Replacements in a minibinder against YloU

The target was the alkaline shock family protein YloU from Actinomycetes, or possibly one domain of it.

Target sequence: MSPTSPAEDHGVAQGSVLEGRVLEPVDVVAGAVLAVPGVAALHSGPLGGVATFLPGRRVAGVALREGGTSVHLVLETTADIRATAEAVHRAVEALGPAVAPQPVHVHVEDLAAPAPRP

Starting binder, 64 residues: EYLIFRFPARGITVRLPFASIPDPRRVVEQFARAGGEYELEARSSDPALRREVERIFEAARRAA

Predicted structure:
Amino acid sequence: MSPTSPAEDHGVAQGSVLEGRVLEPVDVVAGAVLAVPGVAALHSGPLGGVATFLPGRRVAGVALREGGTSVHLVLETTADIRATAEAVHRAVEALGPAVAPQPVHVHVEDLAAPAPRP
Amino acid sequence: EYLIFRFPARGITVRLPFASIPDPRRVVEQFARAGGEYELEARSSDPALRREVERIFEAARRAA
């Protein structure tokens, strides 16, 4: 089942699943960020321009450069903001410099209410 | 209009639109109690809001 809907416009990468598809370092970083409890989403940055561009897709909120890694995120309103941001920083650093070049910068850009889908 | 905390030694920046913060006092108090090296800024054209943020921050740091 291939998604042919607007879901592709949400930055969901086909290579983000671990089913033999190629994972790029940016996908590994994005997955690590989203796995931290309290993270609601990745964020495109204050001007909307933070993304990594790949063939046929983009990953919002993650920029990998020779000079370092930047991640931009939205936290749940209920999260401990400082502790969660520090947990994200540690999680990305733990991936190692081959995946997430140092230094790592974490930018919390917004809060969102945790809302299970009704 | 934004509430901003910068932790350059930690590589962390928190930049929150005031409209997205349900309880700005709790956020300011959380950071004030945590201590450490950071910069706080209330970026607003409303001077009453800026003074209120400063008041909450100073009170929380004294209590810590």

The site on the target comprised a strand region (V104 to V108, then E109, D110 and L111), a helix bearing I81, R82, A85, E86 and H89, and a loop holding T77, A79 and D80. The binder's second strand paired with target V106 and V108 through backbone hydrogen bonds, and its first helix lay against target I81 and R82. Nothing here was measured; all structures and effects on binding were predicted. Each mutant was made from, and compared with, the best design so far, called the incumbent.

1. The predicted affinity conferred by V to A at position 14 exceeded that of the starting design. On the binder's second strand, V14 had touched target I81 and V108, and alanine kept only V108. Nearby, binder I12 gained target H89 and binder L16 gained V108, while some other contacts lapsed. The smaller side chain may have let the strand settle more comfortably against the target. This mutant became the incumbent.

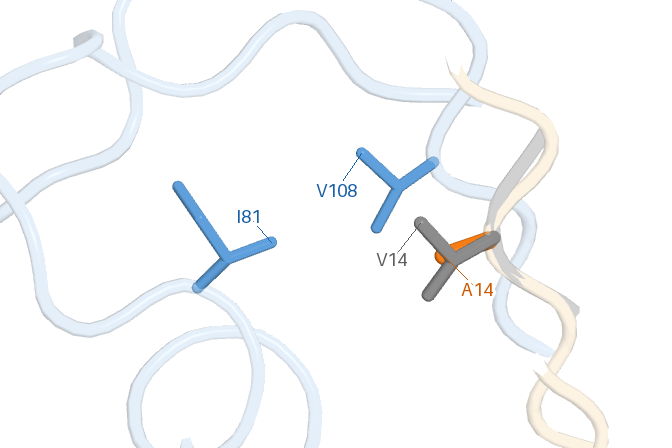
V to A at position 14, with the old side chain in gray, the new one in orange, and target I81 and V108 in blue. Only one of the repeated predictions is pictured each time, with dashes for its possible hydrogen bonds; the discussion ignores those that don't recur across predictions.

2. What Y to L at position 38 produced was weaker predicted binding. From a binder loop, Y38 had rested against target R82 and E86 and hydrogen bonded to E86. Leucine, shorter and without a hydroxyl, made no lasting contact with the target, which probably explained the loss. Y38 was retained.

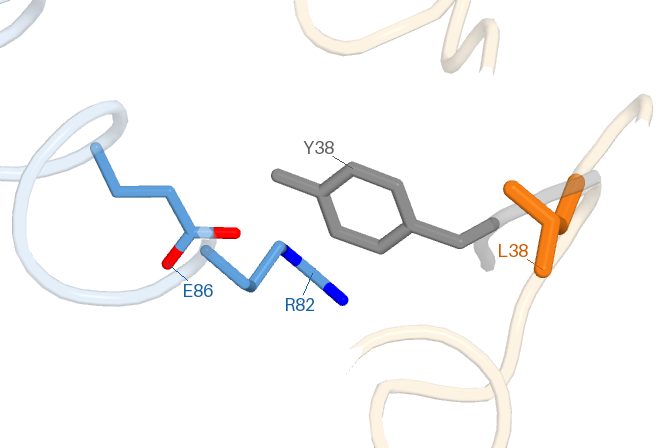
Y to L at position 38, with target R82 and E86.

3. The mutant assessed next carried R to L at position 10 and A to W at position 34, and its computed binding was far weaker than the incumbent's. Binder loop residue 10 kept its backbone hydrogen bond to target H89 but no longer lay against that residue. On the first helix, W34 pressed on target R82, which alanine had only grazed, while binder Q30 and Y38 lost their contacts with R82. The bulky indole may have disturbed that cluster, although neither replacement was tested alone. Both were dropped.

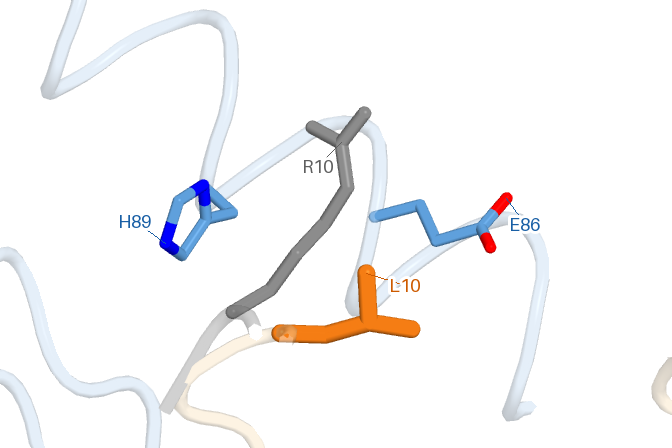
R to L at position 10, with target E86 and H89.

4. Under R to W at position 10 and Y to H at position 38, modelled binding was worse. W10 spread across target E86, H89 and R90, whereas H38 held none of the tyrosine's contacts with target R82 and E86. As with leucine at position 38, losing those contacts was a plausible cause, though the tryptophan's own effect remained unknown. The incumbent stood.

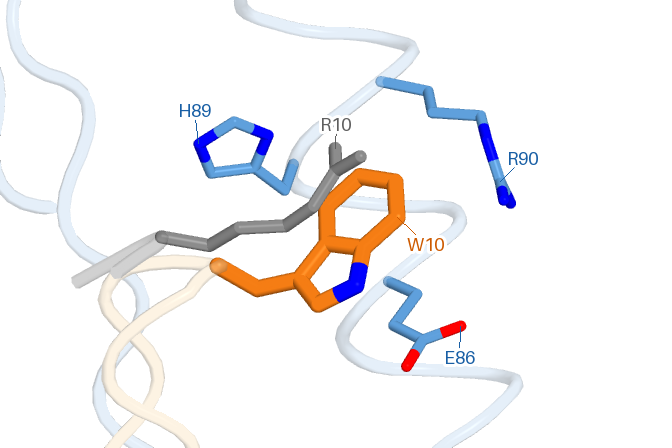
R to W at position 10, with target E86, H89 and R90.

5. With T to I at position 13 and R to L at position 43, the binder's predicted hold on the target was stronger. I13 made the same backbone hydrogen bonds to target V106 and V108 as threonine, and position 43, on the third strand, had no persistent target contact in either form. Elsewhere, target R82 exchanged its hydrogen bond with the backbone of binder Q30 for bonds with those of F31, R33 and A34. Contacts at the replaced positions did not explain the gain. Both replacements were carried forward.

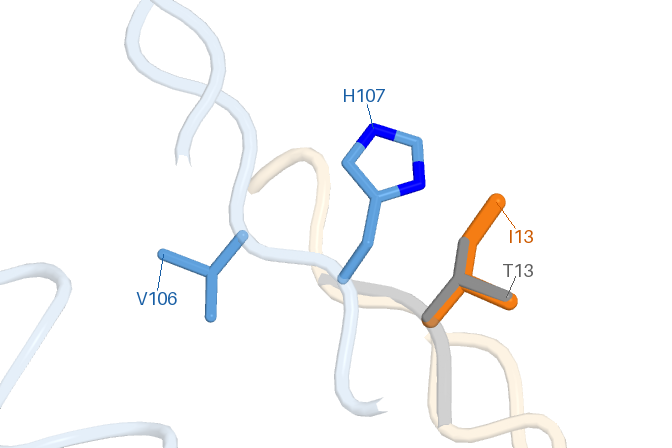
T to I at position 13, with target V106 and H107.

6. The mutant with R to D at position 33 was expected to bind less avidly than the incumbent. On the first helix, R33 had formed a salt bridge with target D80, despite lying near the like charge of target R82. Aspartate bridged to R82 instead, but the D80 pairing disappeared, as did the backbone hydrogen bonds from binder positions 31, 33 and 34 to R82. The new charge pair apparently did not repay those losses, and R33 stayed.

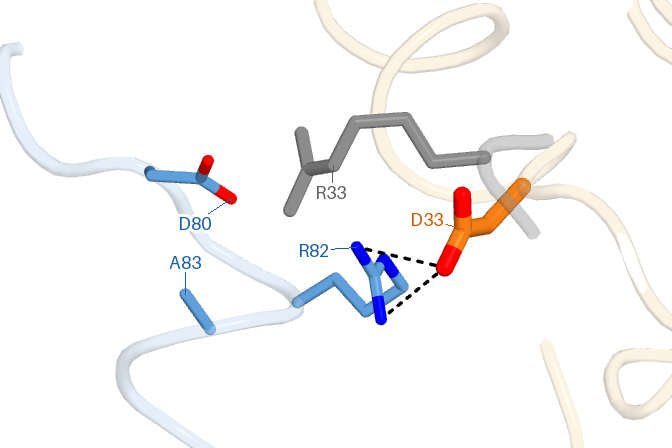
R to D at position 33, with target D80, R82 and A83.

7. The computed affinity conferred by F to N at position 7 and S to R at position 20 surpassed the incumbent's. Position 7, on the first strand, only brushed target E86 before and after. In the binder loop, S20 had hydrogen bonded to target D110. The longer, positive R20 formed a salt bridge with D110, lay against target L111 and hydrogen bonded to its backbone. These contacts offered a plausible explanation, but the two replacements were not separated. Both entered the incumbent.

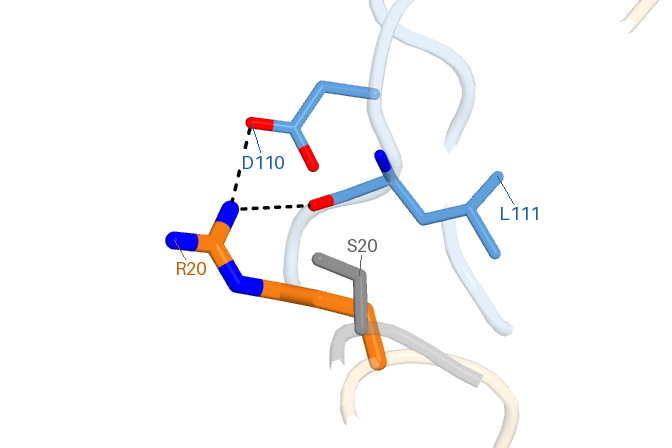
S to R at position 20, with target D110 and L111.

8. What R to H at position 10 and V to M at position 27 produced was weaker modelled binding. H10 sat against target H89 but lacked the salt bridge that R10 made with target E86 in this incumbent. On the first helix, M27 reached target I81, which valine had scarcely met. Meanwhile binder L16 lost I81, and binder R26 lost hydrogen bonds to the backbone of target T77 and A79. Methionine may have crowded its neighbours, but either replacement could have been responsible. Neither was kept.

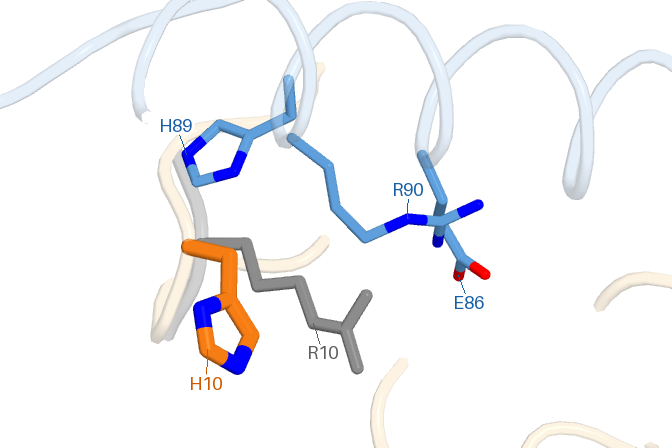
R to H at position 10, with target E86, H89 and R90.

9. For the mutant with I to Y at position 12 and I to W at position 21, predicted binding was far weaker than the incumbent's. I12, on the second strand, had nestled against target A85, E86 and H89, while loop residue I21 had only skimmed target L111. The mutant could not be placed reliably on the target, so its contacts were unknown. One or both aromatic rings may have been too large for the available space. The incumbent was unchanged.

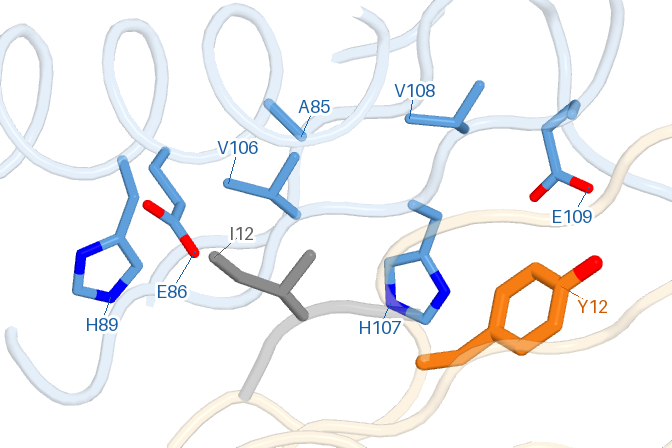
I to Y at position 12, with the mutant laid onto the earlier design's pose beside target A85, E86, H89 and V106 to E109.

10. Under A to K at position 14 and R to P at position 15, computed binding was far worse. A14 had touched target V108, and binder R15 had paired with the V108 backbone. No trustworthy arrangement of the complex emerged. Proline lacks the amide hydrogen used in strand pairing, and lysine put a long, charged chain where alanine had outperformed valine, so either could have disrupted the interface. Both were discarded.

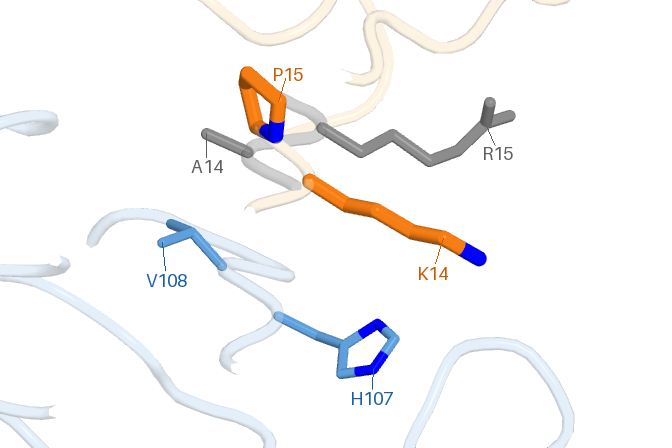
R to P at position 15 and A to K at position 14, with target H107 and V108.

11. With R to L at position 10 and S to T at position 44, the binder's modelled hold was stronger. R10 had made a salt bridge with target E86 but sat near the positive target R90. Leucine gave up both interactions, lay against target E86 and H89, and kept the backbone hydrogen bond to H89. Loop position 44 formed no stable target contact either way. A neutral side chain may have suited this mixed-charge surface, although T44 could have contributed. The same leucine had appeared in mutant 3, suggesting that W34 or the earlier background had caused that loss. Both replacements were carried forward.

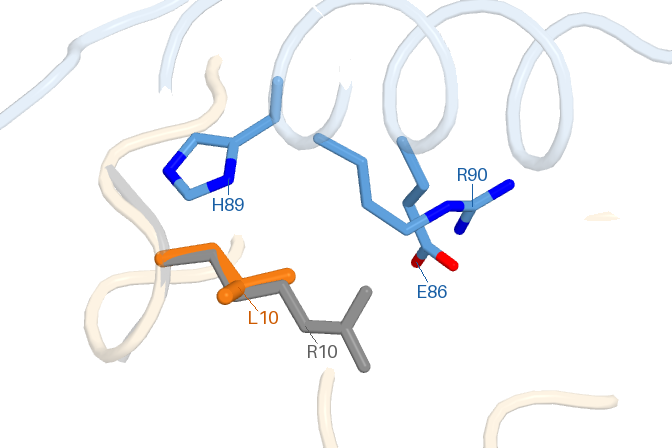
R to L at position 10, with target E86, H89 and R90.

12. The mutant with A to V at position 42 and A to E at position 59 was expected to bind about as well as the incumbent. These positions, on the third strand and second helix respectively, did not engage the target before or after, consistent with the neutral result. Neither replacement was adopted.

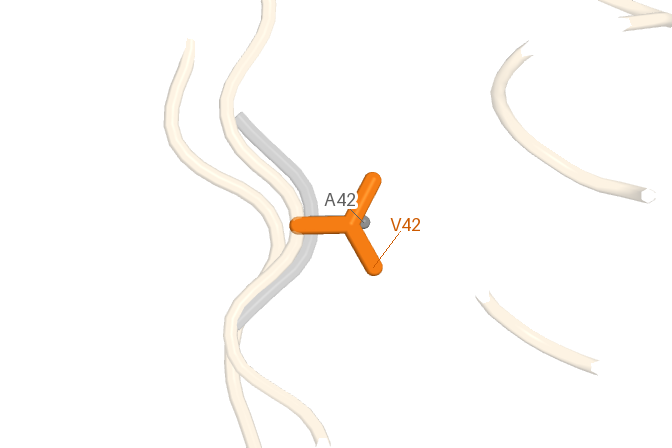
A to V at position 42, with no target residue close enough to be drawn.

13. The predicted affinity conferred by I to V at position 4 and V to T at position 28 trailed the incumbent's. Neither position 4 on the first strand nor position 28 on the first helix held a target contact in either form, so contacts did not explain the decline. An effect on the binder's own fold was possible. The incumbent stood.

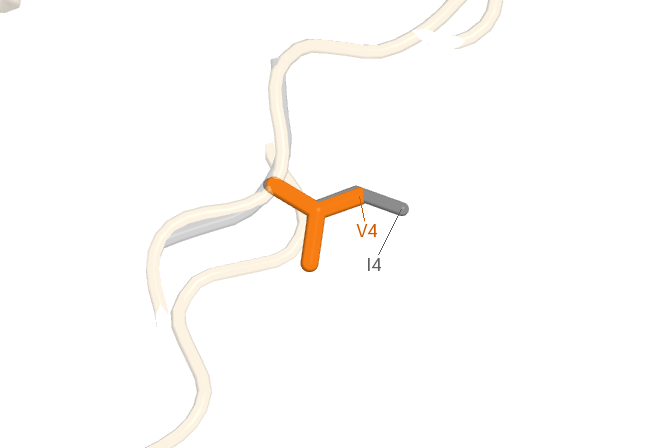
I to V at position 4, with no target residue near enough to show.

14. What F to Y at position 57 produced was essentially unaltered predicted binding. Neither ring engaged the target from this position on the second helix. Elsewhere, binder R20 gained packing against target D110 and binder L10 lost its packing against target H89, with no evident net effect. F57 was retained.

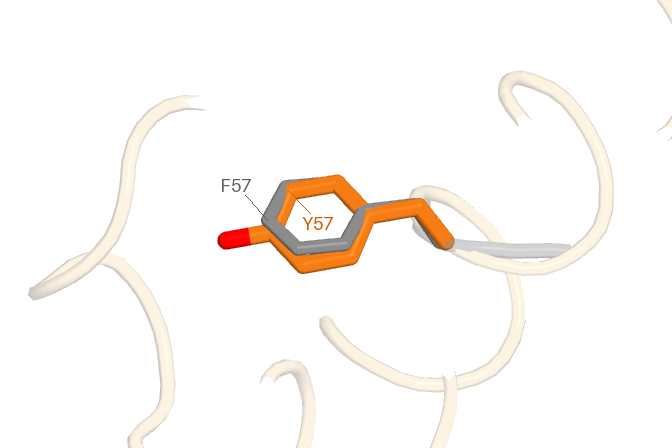
F to Y at position 57, with no target residue within drawing range.

15. The mutant assessed here carried P to R at position 17, and its computed binding was roughly on par with the incumbent's. P17, on the second strand, had leaned on target D110, whereas arginine found no lasting partner despite the acidic residues nearby. Packing also lapsed between binder L16 and target I81, and between binder R20 and target L111. The proline contact therefore seemed dispensable, but with nothing gained, P17 stayed.

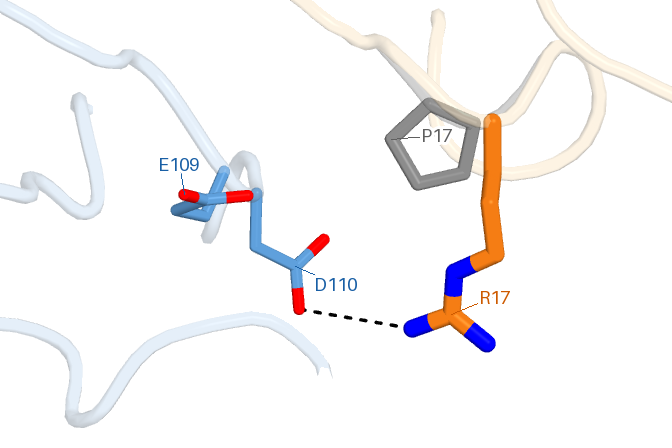
P to R at position 17, with target E109 and D110.

16. Under G to R at position 36 and A to E at position 59, modelled binding was about the same. Neither the loop position nor the helix position held on to the target before or after, so the added charges apparently found no partner there. The replacements were not kept.

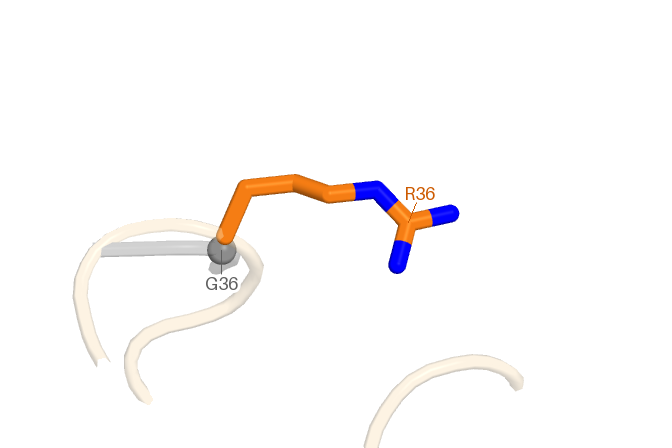
G to R at position 36, with no target residue close enough to appear.

17. With I to V at position 4 alone, the binder's predicted hold was essentially unchanged. Neither side chain engaged the target, although binder R20 lost its packing against target L111. This suggested that the decline in mutant 13 had come from T28, alone or in combination with V4. I4 was retained.

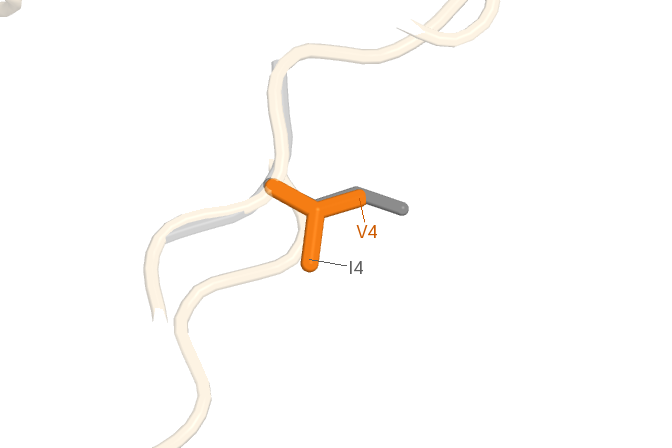
I to V at position 4, with no target residue near enough to be drawn.

The best design overall was mutant 11, predicted to bind far better than the start and modelled with a confident interface. It carried F to N at position 7, R to L at 10, T to I at 13, V to A at 14, S to R at 20, R to L at 43 and S to T at 44.

Final binder: EYLIFRNPALGIIARLPFARIPDPRRVVEQFARAGGEYELEALTSDPALRREVERIFEAARRAA

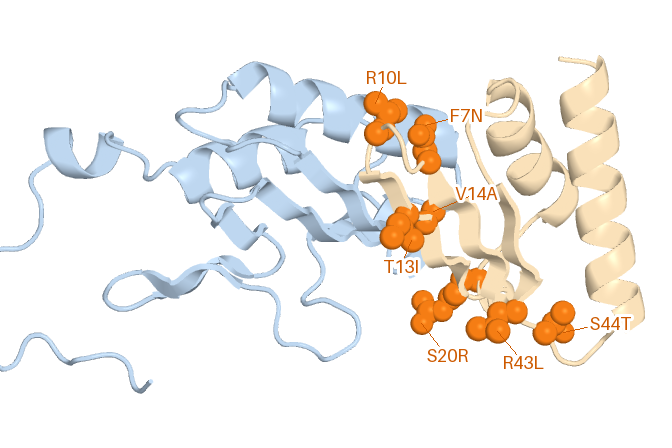
The whole final complex, with the target in pale blue, the binder in pale orange and the side chains that differ from the start as orange spheres.

Against this target, the predictions favored a binder strand that paired with target V106 and V108 through the backbone of positions 11, 13 and 15. Along that strand they favored a small alanine at 14, with aliphatic side chains at 12, facing target A85, E86 and H89, and at 16, facing target I81, V108 and L111. At the two ends, the preferred design had leucine at 10 against the target helix and arginine at 20 reaching target D110 and L111, though each arrived with a second replacement, as did isoleucine at 13. Around target D80, I81 and R82, it kept binder Q30, F31, a positive R33 and a small A34, while tyrosine at 38 supplied both a ring against target R82 and a hydrogen bond to target E86.

The predictions disfavored removing that tyrosine or placing aspartate at 33. On the less certain evidence of paired replacements, they also argued against lysine at 14, proline at 15, large aromatics at 12, 21 or 34, methionine at 27 and threonine at 28. The replacements tried at 4, 17, 36, 42, 57 and 59 appeared tolerable but brought no predicted gain.